Q: The target is a thioredoxin from Betaproteobacteria: MSISPQLSPTQPAIQGVVACLCAGWCTTCEAFRPAFAALAQAHPEWRFVWVDIEDHADALETAPGGAPDIDNFPTLLLSQPGGQGFWGTILPQAPLVERLLRQGEQGRLPRLTQAGLAEVVTALAESPDCQP

The starting design is a 94-residue minibinder: NNNMSEEELRARLLEIIKLLRDPGGISEAELRERLLEIAEAGAKNFNETASEVGEEYIEEMAGEMSPAEQEALKYRIFYMKQMYRKIKRALAAQ

Modelled complex:
């Protein structure tokens, strides 16, 4: 019996980016962050990003039309390569985020109109302080 | 030279922040009008100064504000910064 070398598991296609936009002074956000980090561990097919919108105000302003209007925290951005996604204030609950991830994986998210913002946020995924 | 001094900006921001402390303490229209005056006067470093003045005020008044009231004021200051940014963008487009 020969043992075939196993290639590393095919990395799942990156489904897209999921970002939580918050402020450091928001207690709801800080209480949610550990759950968001746990989601990141459970869903490696998505790139999770934590964006403090005051710390990254200059970068966000470079988006077409400037930094987004945010009515409340947390605000979630999902962005998929095909242009689908989600933008909105969410309840800070992991099952709600997971539902959105599943909808994206099933091709059920609508077109994201914030494509320029999504590009800026995707670039912020490289920043050490934007890790979940 | 129409540039507003840092000292004048801090004074105006403190006045606005005191009004923002209470729900309904300033109408959106009056807030916008005051921010437009600041933008037209050539203020510099608005966001940084607003954060500094806000933090100083909240620290000074911490014994008179619950944690929830402090957070609500921080949100209203954040809202003010968003409004100012839009005003600056609109002025630059003229």
């Amino acid at each position: 019996m020969s043992i075939s070398p196993q290639l590393s598991p095919t990395q799942p296609a990156i489904q897209g980016v999921v970002a939580c936009l918050c402020a450091g002074w928001c207690t709801t956000c800080e209480a949610f962050r550990p759950a968001f980090a746990a989601l990141a561990q459970a869903h490696p097919e998505w790139r999770f990003v934590w964006v403090d919108i005051e710390d990254h105000a200059d970068a966000l302003e470079t988006a077409p039309g400037g930094a987004p209007d945010i009515d409340n925290f947390p605000t979630l951005l999902l962005s998929q390569p095909g242009g689908q996604g989600f933008w909105g204030t969410i309840l800070p609950q992991a099952p709600l985020v997971e539902r959105l991830l599943r909808q994206g994986e099933q091709g059920r998210l609508p077109r994201l109109t914030q494509a320029g913002l999504a590009e800026v946020v995707t670039a912020l995924a490289e920043s050490p302080d934007c890790q979940p | 030279n129409n540039n507003m001094s840092e000292e004048e900006l801090r004074a105006r921001l403190l006045e606005i922040i005191k009004l923002l402390r209470d729900p309904g303490g300033i109408s959106e229209a009056e807030l916008r009008e005051r921010l437009l005056e600041i933008a037209e006067a050539g203020a510099k470093n608005f966001n940084e100064t607003a954060s500094e003045v806000g933090e100083e005020y909240i620290e000074e008044m911490a014994g008179e504000m619950s944690p929830a009231e402090q957070e609500a004021l921080k949100y209203r200051i954040f809202y003010m910064k968003q409004m100012y940014r839009k005003i600056k963008r609109a002025l630059a487009a003229q």

How does it sit on the target?

A: The structures here are computed, so every effect on binding is a prediction rather than a measurement. The binder lays its fourth helix across several target loops. Its Glu71, Lys74, Tyr75 and Phe78 gather around target Trp25, and Glu71 also hydrogen-bonds to target Thr27. Further along, Lys81 and Lys86 form salt bridges with target Glu54 and Asp69, while binder Gln82, Arg85 and Arg89 hydrogen-bond to the target's backbone.

Q: That design is the incumbent until a trial beats it. Do the binder substitutions Tyr75Phe and Gln82Arg leave binding unchanged?

A: No, predicted binding falls sharply. Phe75 still rests against target Trp25, and Arg82 keeps the hydrogen bond to target Ile70's backbone while adding a salt bridge to target Asp71. However, binder Glu71 loses target Trp25, and binder Arg85 loses target Ala67. The local gains may come at the expense of the overall fit.

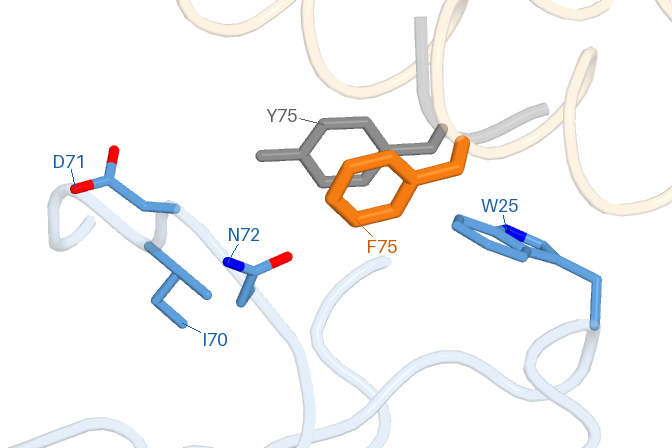
Tyr75Phe is shown with the old side chain gray, the new one orange, and target Trp25, Ile70, Asp71 and Asn72 blue. Dashes in these pictures mark polar contacts in a single prediction; the text follows the consensus of the predictions, so the two can differ.

Q: Sort Lys86Glu with Arg89Glu into one of three bins: stronger, weaker or no change.

A: Much weaker, by prediction. Lys86 pairs with target Asp69 and Arg89 bonds to the backbone of target Gly65, but the variant has no dependable placement. Two new negative charges probably repel this acidic stretch.

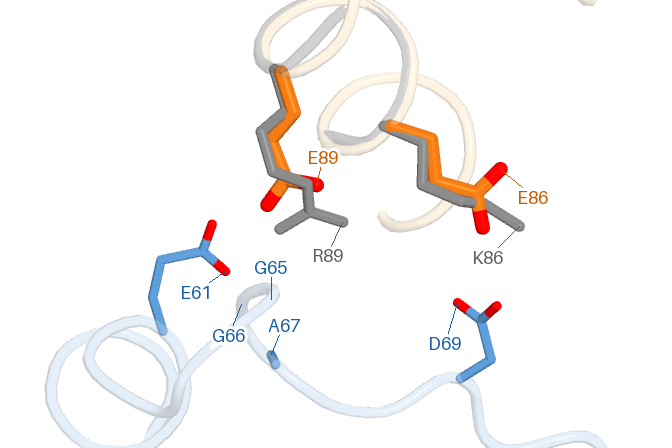
Lys86Glu and Arg89Glu are overlaid on the earlier pose, near target Glu61, Gly65 and Asp69.

Q: True or false: Tyr79Phe makes a weaker binder.

A: False, it is predicted to be stronger and becomes the incumbent. Tyr79 has no consistent contact, whereas Phe79 lies against target Asp71. Dropping the hydroxyl may let the ring settle closer to that loop.

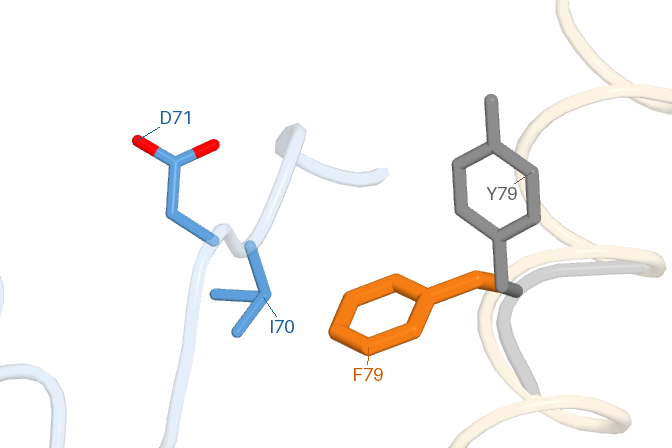
Tyr79Phe appears beside target Ile70 and Asp71.

Q: Is Phe78Ile with Lys86Ser neutral for binding?

A: No, it is modelled as highly detrimental. Phe78 nestles among target Trp25, Ile53, Ile70 and Phe73, and Lys86 touches target Asp69. The variant finds no convincing pose. Isoleucine may fit that hydrophobic patch badly, or serine may lack the necessary reach and charge.

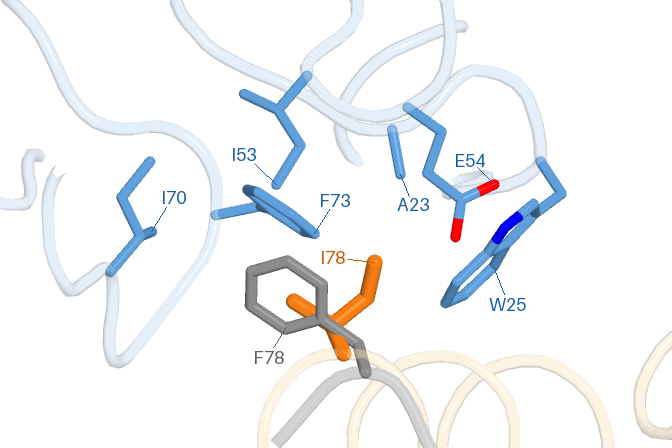
Phe78Ile is drawn among target Trp25, Ile53, Ile70 and Phe73.

Q: Is Lys81Arg with Arg89Tyr favourable or unfavourable?

A: Strongly unfavourable in the prediction. Lys81 bridges to target Glu54 and Arg89 bonds to target Gly65, but the variant's position is uncertain. Since position 81 keeps its charge, the tyrosine is a plausible but unproven culprit.

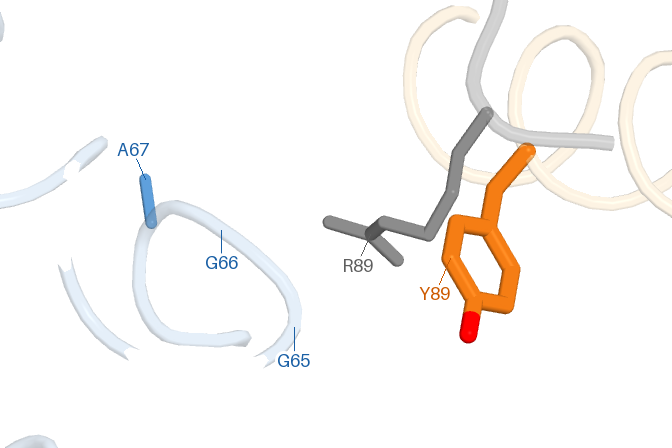
Arg89Tyr is shown by target Gly65, Gly66 and Ala67.

Q: Do Lys74Met and Phe79Tyr undermine what the incumbent does well?

A: Yes, expected binding weakens. Met74 leans on target Trp25 as lysine does, while restoring Tyr79 gives up the contact with target Asp71. That agrees with the earlier gain from Phe79, though losing the charge at 74 could also matter.

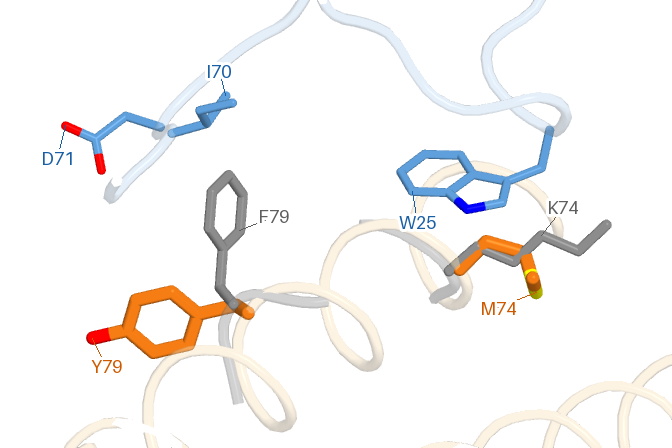
Lys74Met and Phe79Tyr appear with target Trp25, Ile70 and Asp71.

Q: Does binding stay the same with Tyr75Val and Arg89Lys?

A: No, computed binding drops steeply, with no clear pose. In the incumbent, Tyr75 touches target Trp25 and Phe73 and hydrogen-bonds to target Asn72, while Arg89 holds target Gly65. Valine is probably too short to span the aromatic residues, and lysine offers fewer hydrogen-bonding options than arginine.

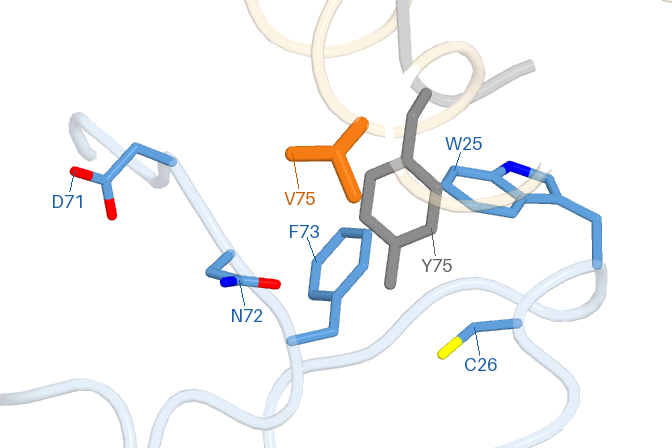
Tyr75Val is drawn near target Trp25, Asn72 and Phe73.

Q: Where does Glu71Asp with Gln82Pro belong: stronger, weaker or no change?

A: Far weaker, as modelled, and without a settled placement. Binder Glu71 bonds to both the side chain and backbone of target Thr27, which the shorter aspartate may not reach. Proline cannot reproduce Gln82's bond to target Ile70 and is likely to distort the helix.

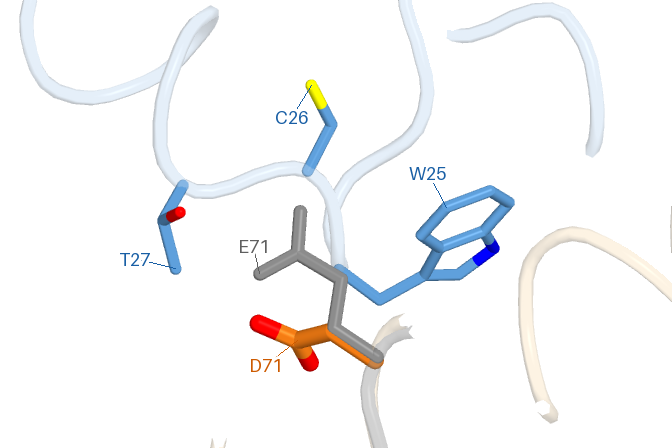
Glu71Asp is overlaid on the earlier pose, beside target Trp25, Cys26 and Thr27.

Q: True or false: Glu71Phe with Arg85Lys weakens binding.

A: True, and the predicted loss is large. No reliable complex emerges. Phenylalanine cannot make glutamate's hydrogen bonds to target Thr27. Lysine may also be a poor substitute for Arg85, which here touches target Glu61 and Ala67 and bonds to target Pro68's backbone.

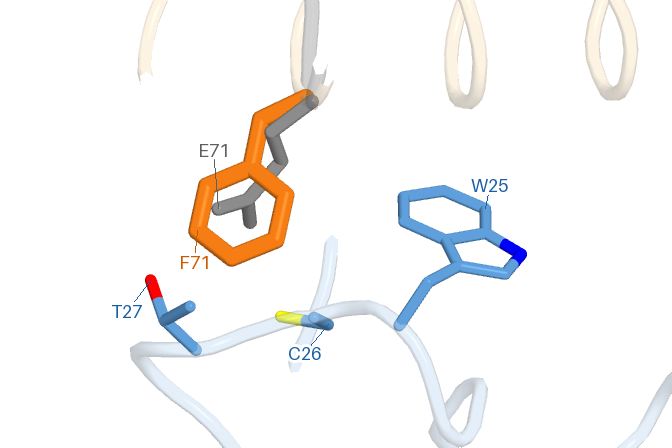
Glu71Phe is superimposed on the earlier pose, with target Trp25, Cys26 and Thr27.

Q: Is Gln82Tyr alone a neutral substitution?

A: No, it is predicted to be very damaging. Gln82 lies against target Asp69 and bonds to target Ile70's backbone, and replacing it is enough to leave the docking uncertain. A slim amide seems to suit this spot better than a bulky ring.

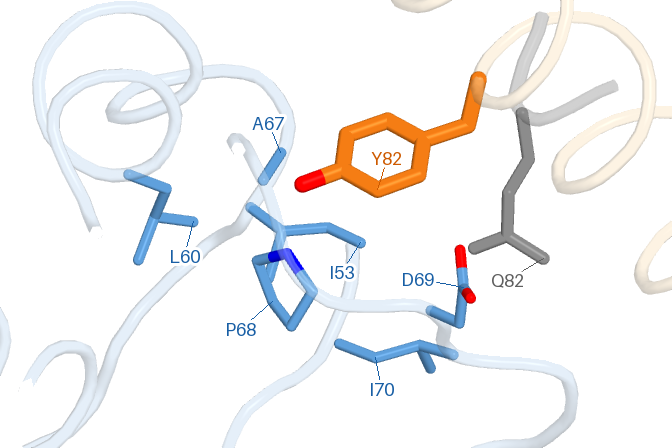
Gln82Tyr appears near target Pro68, Asp69 and Ile70.

Q: State whether Phe78Leu with Lys81Tyr is favourable or unfavourable.

A: Unfavourable, by prediction. Leu78 retains only target Phe73 from the hydrophobic patch, Tyr81 forfeits the salt bridge to target Glu54, and binder Phe79 parts from target Asp71. This trial cannot divide the blame between the substitutions.

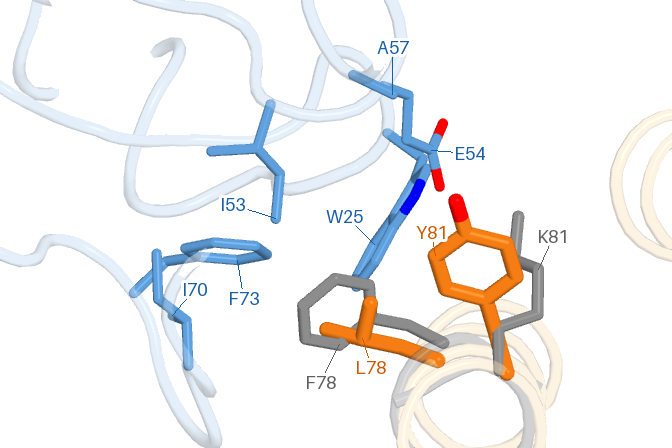
Phe78Leu and Lys81Tyr are shown with target Trp25, Ile53, Glu54 and Phe73.

Q: Do Glu71Arg and Gln82Asn undercut the incumbent's strengths?

A: Yes, severely in the model, which cannot place the variant with confidence. Arginine is ill suited to accepting hydrogen bonds from target Thr27 as glutamate can, and asparagine may fall short of target Ile70, which glutamine reaches.

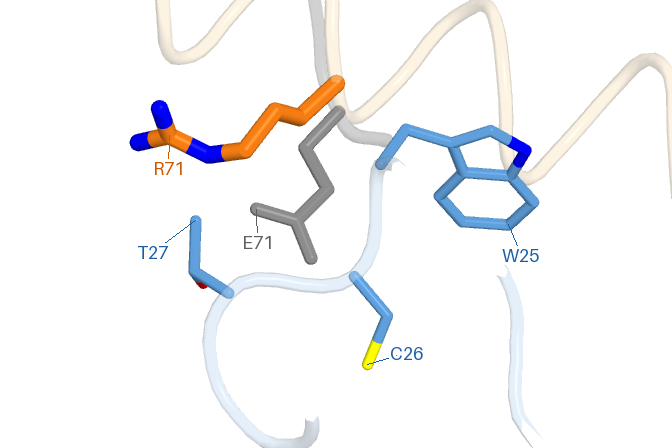
Glu71Arg is drawn beside target Trp25, Cys26 and Thr27.

Q: Does Phe78Asp leave binding unchanged?

A: No, predicted binding goes far down, and the pose changes. Asp78 leaves the hydrophobic patch that phenylalanine occupies, instead touching target Cys26 and hydrogen-bonding to target Thr27 and Thr28. Burying a charge in the original patch is probably too costly.

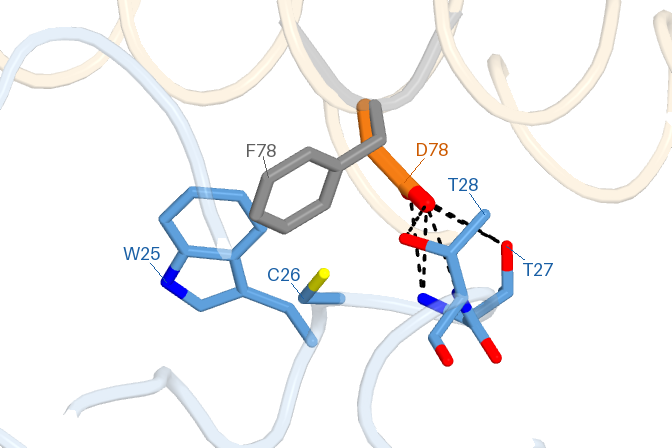
Phe78Asp is shown with the old binder laid onto the new pose, near target Cys26, Thr27 and Thr28.

Q: Which bin takes Asn47Asp with Lys74Arg: stronger, weaker or no change?

A: Stronger, as computed, and both carry forward. Position 47, on the third helix, makes no lasting target contact before or after, and Arg74 rests on target Trp25 as lysine does. Elsewhere, binder Arg85 trades target Ala67 for a salt bridge with target Asp58, and binder Arg89 gains target Gly66. Arginine's flat tip may suit the tryptophan ring, but the contacts don't reveal which substitution helps.

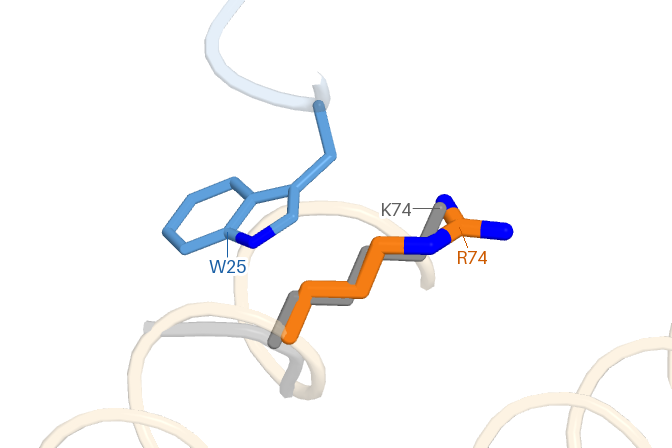
Lys74Arg appears next to target Trp25.

Q: True or false: Tyr75Met with Phe78Leu gives a weaker binder.

A: False, predicted binding improves, making this the incumbent. Met75 keeps target Trp25 and Phe73, loses the hydrogen bond to target Asn72, and picks up target Asp71 as binder Phe79 releases it. Leu78 loses target Ile70 but holds target Trp25, Ile53, Glu54 and Phe73. Leucine covers much less in its earlier pairing with Lys81Tyr, so its fit appears to depend on its neighbours.

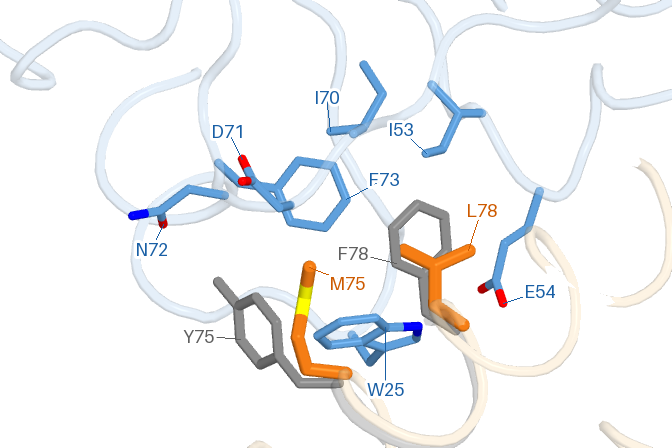
Tyr75Met and Phe78Leu are drawn among target Trp25, Ile53, Asp71 and Phe73.

Q: Are Met75Val and Leu78Met neutral together?

A: No, they are expected to be very detrimental. Met75 and Leu78 share target Trp25 and Phe73, whereas the variant has no well-defined pose. Hydrophobicity alone seems insufficient, and valine, which is short and a poor helix former, again accompanies a large loss.

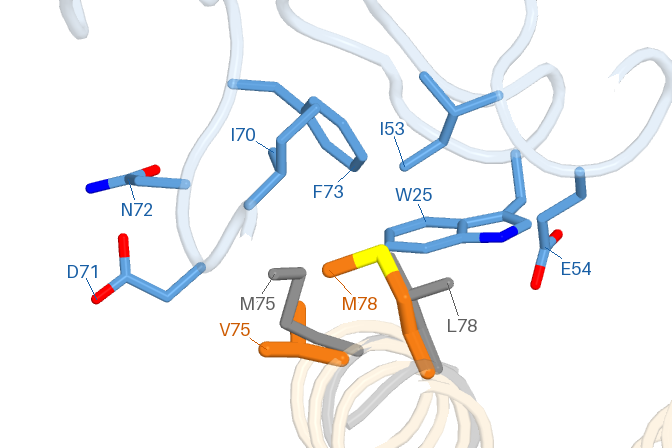
Met75Val and Leu78Met appear with target Trp25, Ile53, Asp71 and Phe73.

Q: Is Glu71Gly with Arg89Lys favourable or unfavourable?

A: Heavily unfavourable, by prediction. Gly71 only grazes target Trp25 and loses the bonds to target Thr27, while binder Leu78 also slips off that tryptophan. Lys89 keeps arginine's salt bridge to target Glu61 and bonds to target Gly65's backbone.

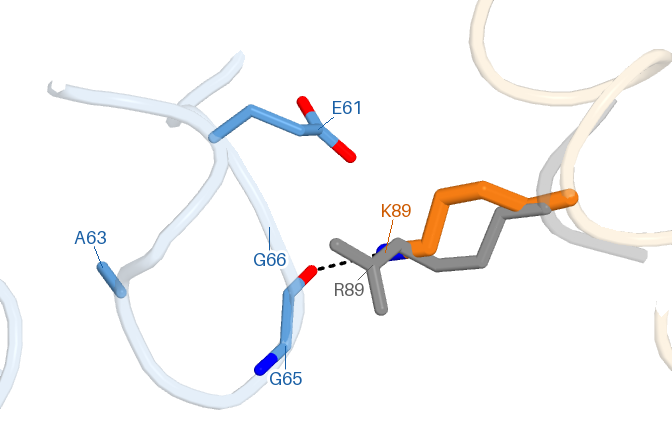
Arg89Lys is shown near target Glu61, Gly65 and Gly66.

Q: Does Arg89Lys by itself undermine the incumbent?

A: Yes, modelled binding weakens, though less than with Glu71Gly included, which suggests the glycine does harm of its own. The salt bridge to target Glu61 survives, and packing against target Gly65 gives way to a backbone hydrogen bond. Arginine's broader tip may fit that loop better.

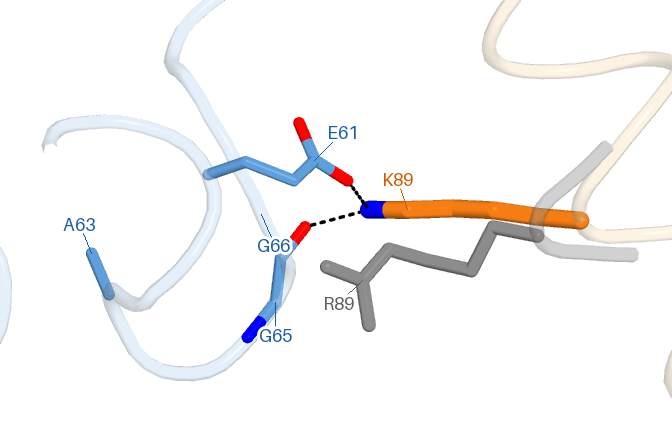
Arg89Lys is drawn with target Glu61, Ala63, Gly65 and Gly66.

Q: Is binding unchanged by Gln82Tyr with Arg85Tyr?

A: No, it is predicted to fall a long way, leaving no trustworthy pose. Gln82 bonds to target Ile70, while Arg85 touches target Ala57 and bridges to target Asp58 and Glu61. Tyrosine cannot supply that charge, although the earlier trial of Gln82Tyr suggests that substitution alone could explain the loss.

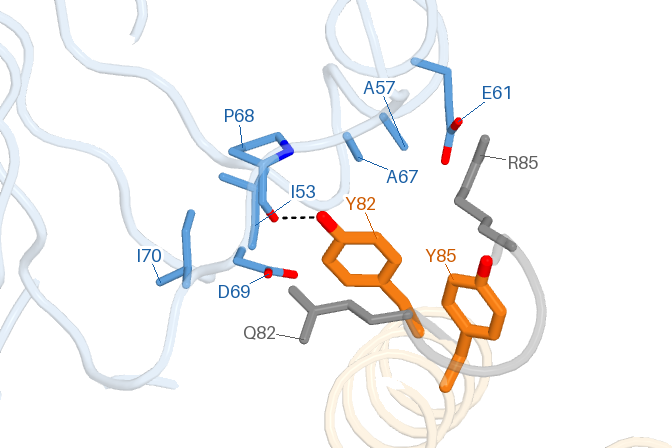
Gln82Tyr and Arg85Tyr appear near target Ala57, Glu61, Asp69 and Ile70.

Q: Which design is best overall?

A: The one carrying Asn47Asp, Lys74Arg, Tyr75Met, Phe78Leu and Tyr79Phe: NNNMSEEELRARLLEIIKLLRDPGGISEAELRERLLEIAEAGAKNFDETASEVGEEYIEEMAGEMSPAEQEALRMRILFMKQMYRKIKRALAAQ

It is predicted to bind far better than the start, with a confidently modelled interface.

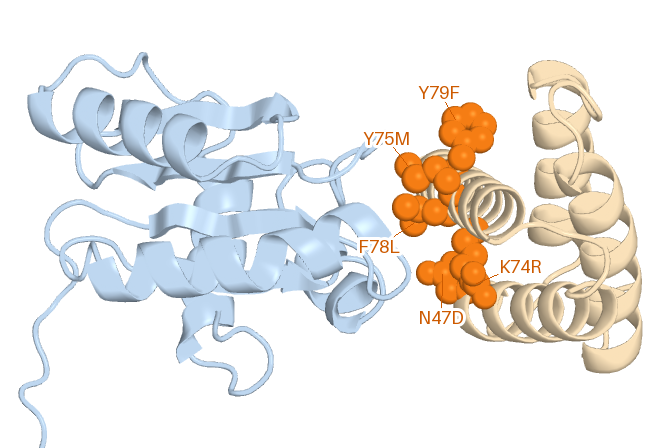
The final complex shows the target pale blue, the binder pale orange, and side chains that differ from the start as orange spheres.

Q: What does this target want from a binder?

A: The predictions favour a helix with a well-fitted hydrophobic centre and polar anchors on either side. Binder Met75 and Leu78 together cover target Trp25 and Phe73, with Arg74 alongside. Phenylalanine is preferred to tyrosine at binder position 79, although its direct contact does not persist.

On one side, they favour glutamate at binder position 71 to hydrogen-bond with target Thr27. On the other, they favour glutamine at 82 for target Ile70's backbone, and positive side chains, Lys81, Arg85, Lys86 and Arg89, facing the target's acidic Glu54, Asp58, Glu61 and Asp69.

The clearest things to avoid in the binder are aspartate at 78, tyrosine at 82 and, less severely, lysine at 89, each predicted to hurt on its own. Paired substitutions also argue, less directly, against replacing Glu71, putting valine at 75, or removing or reversing those positive charges.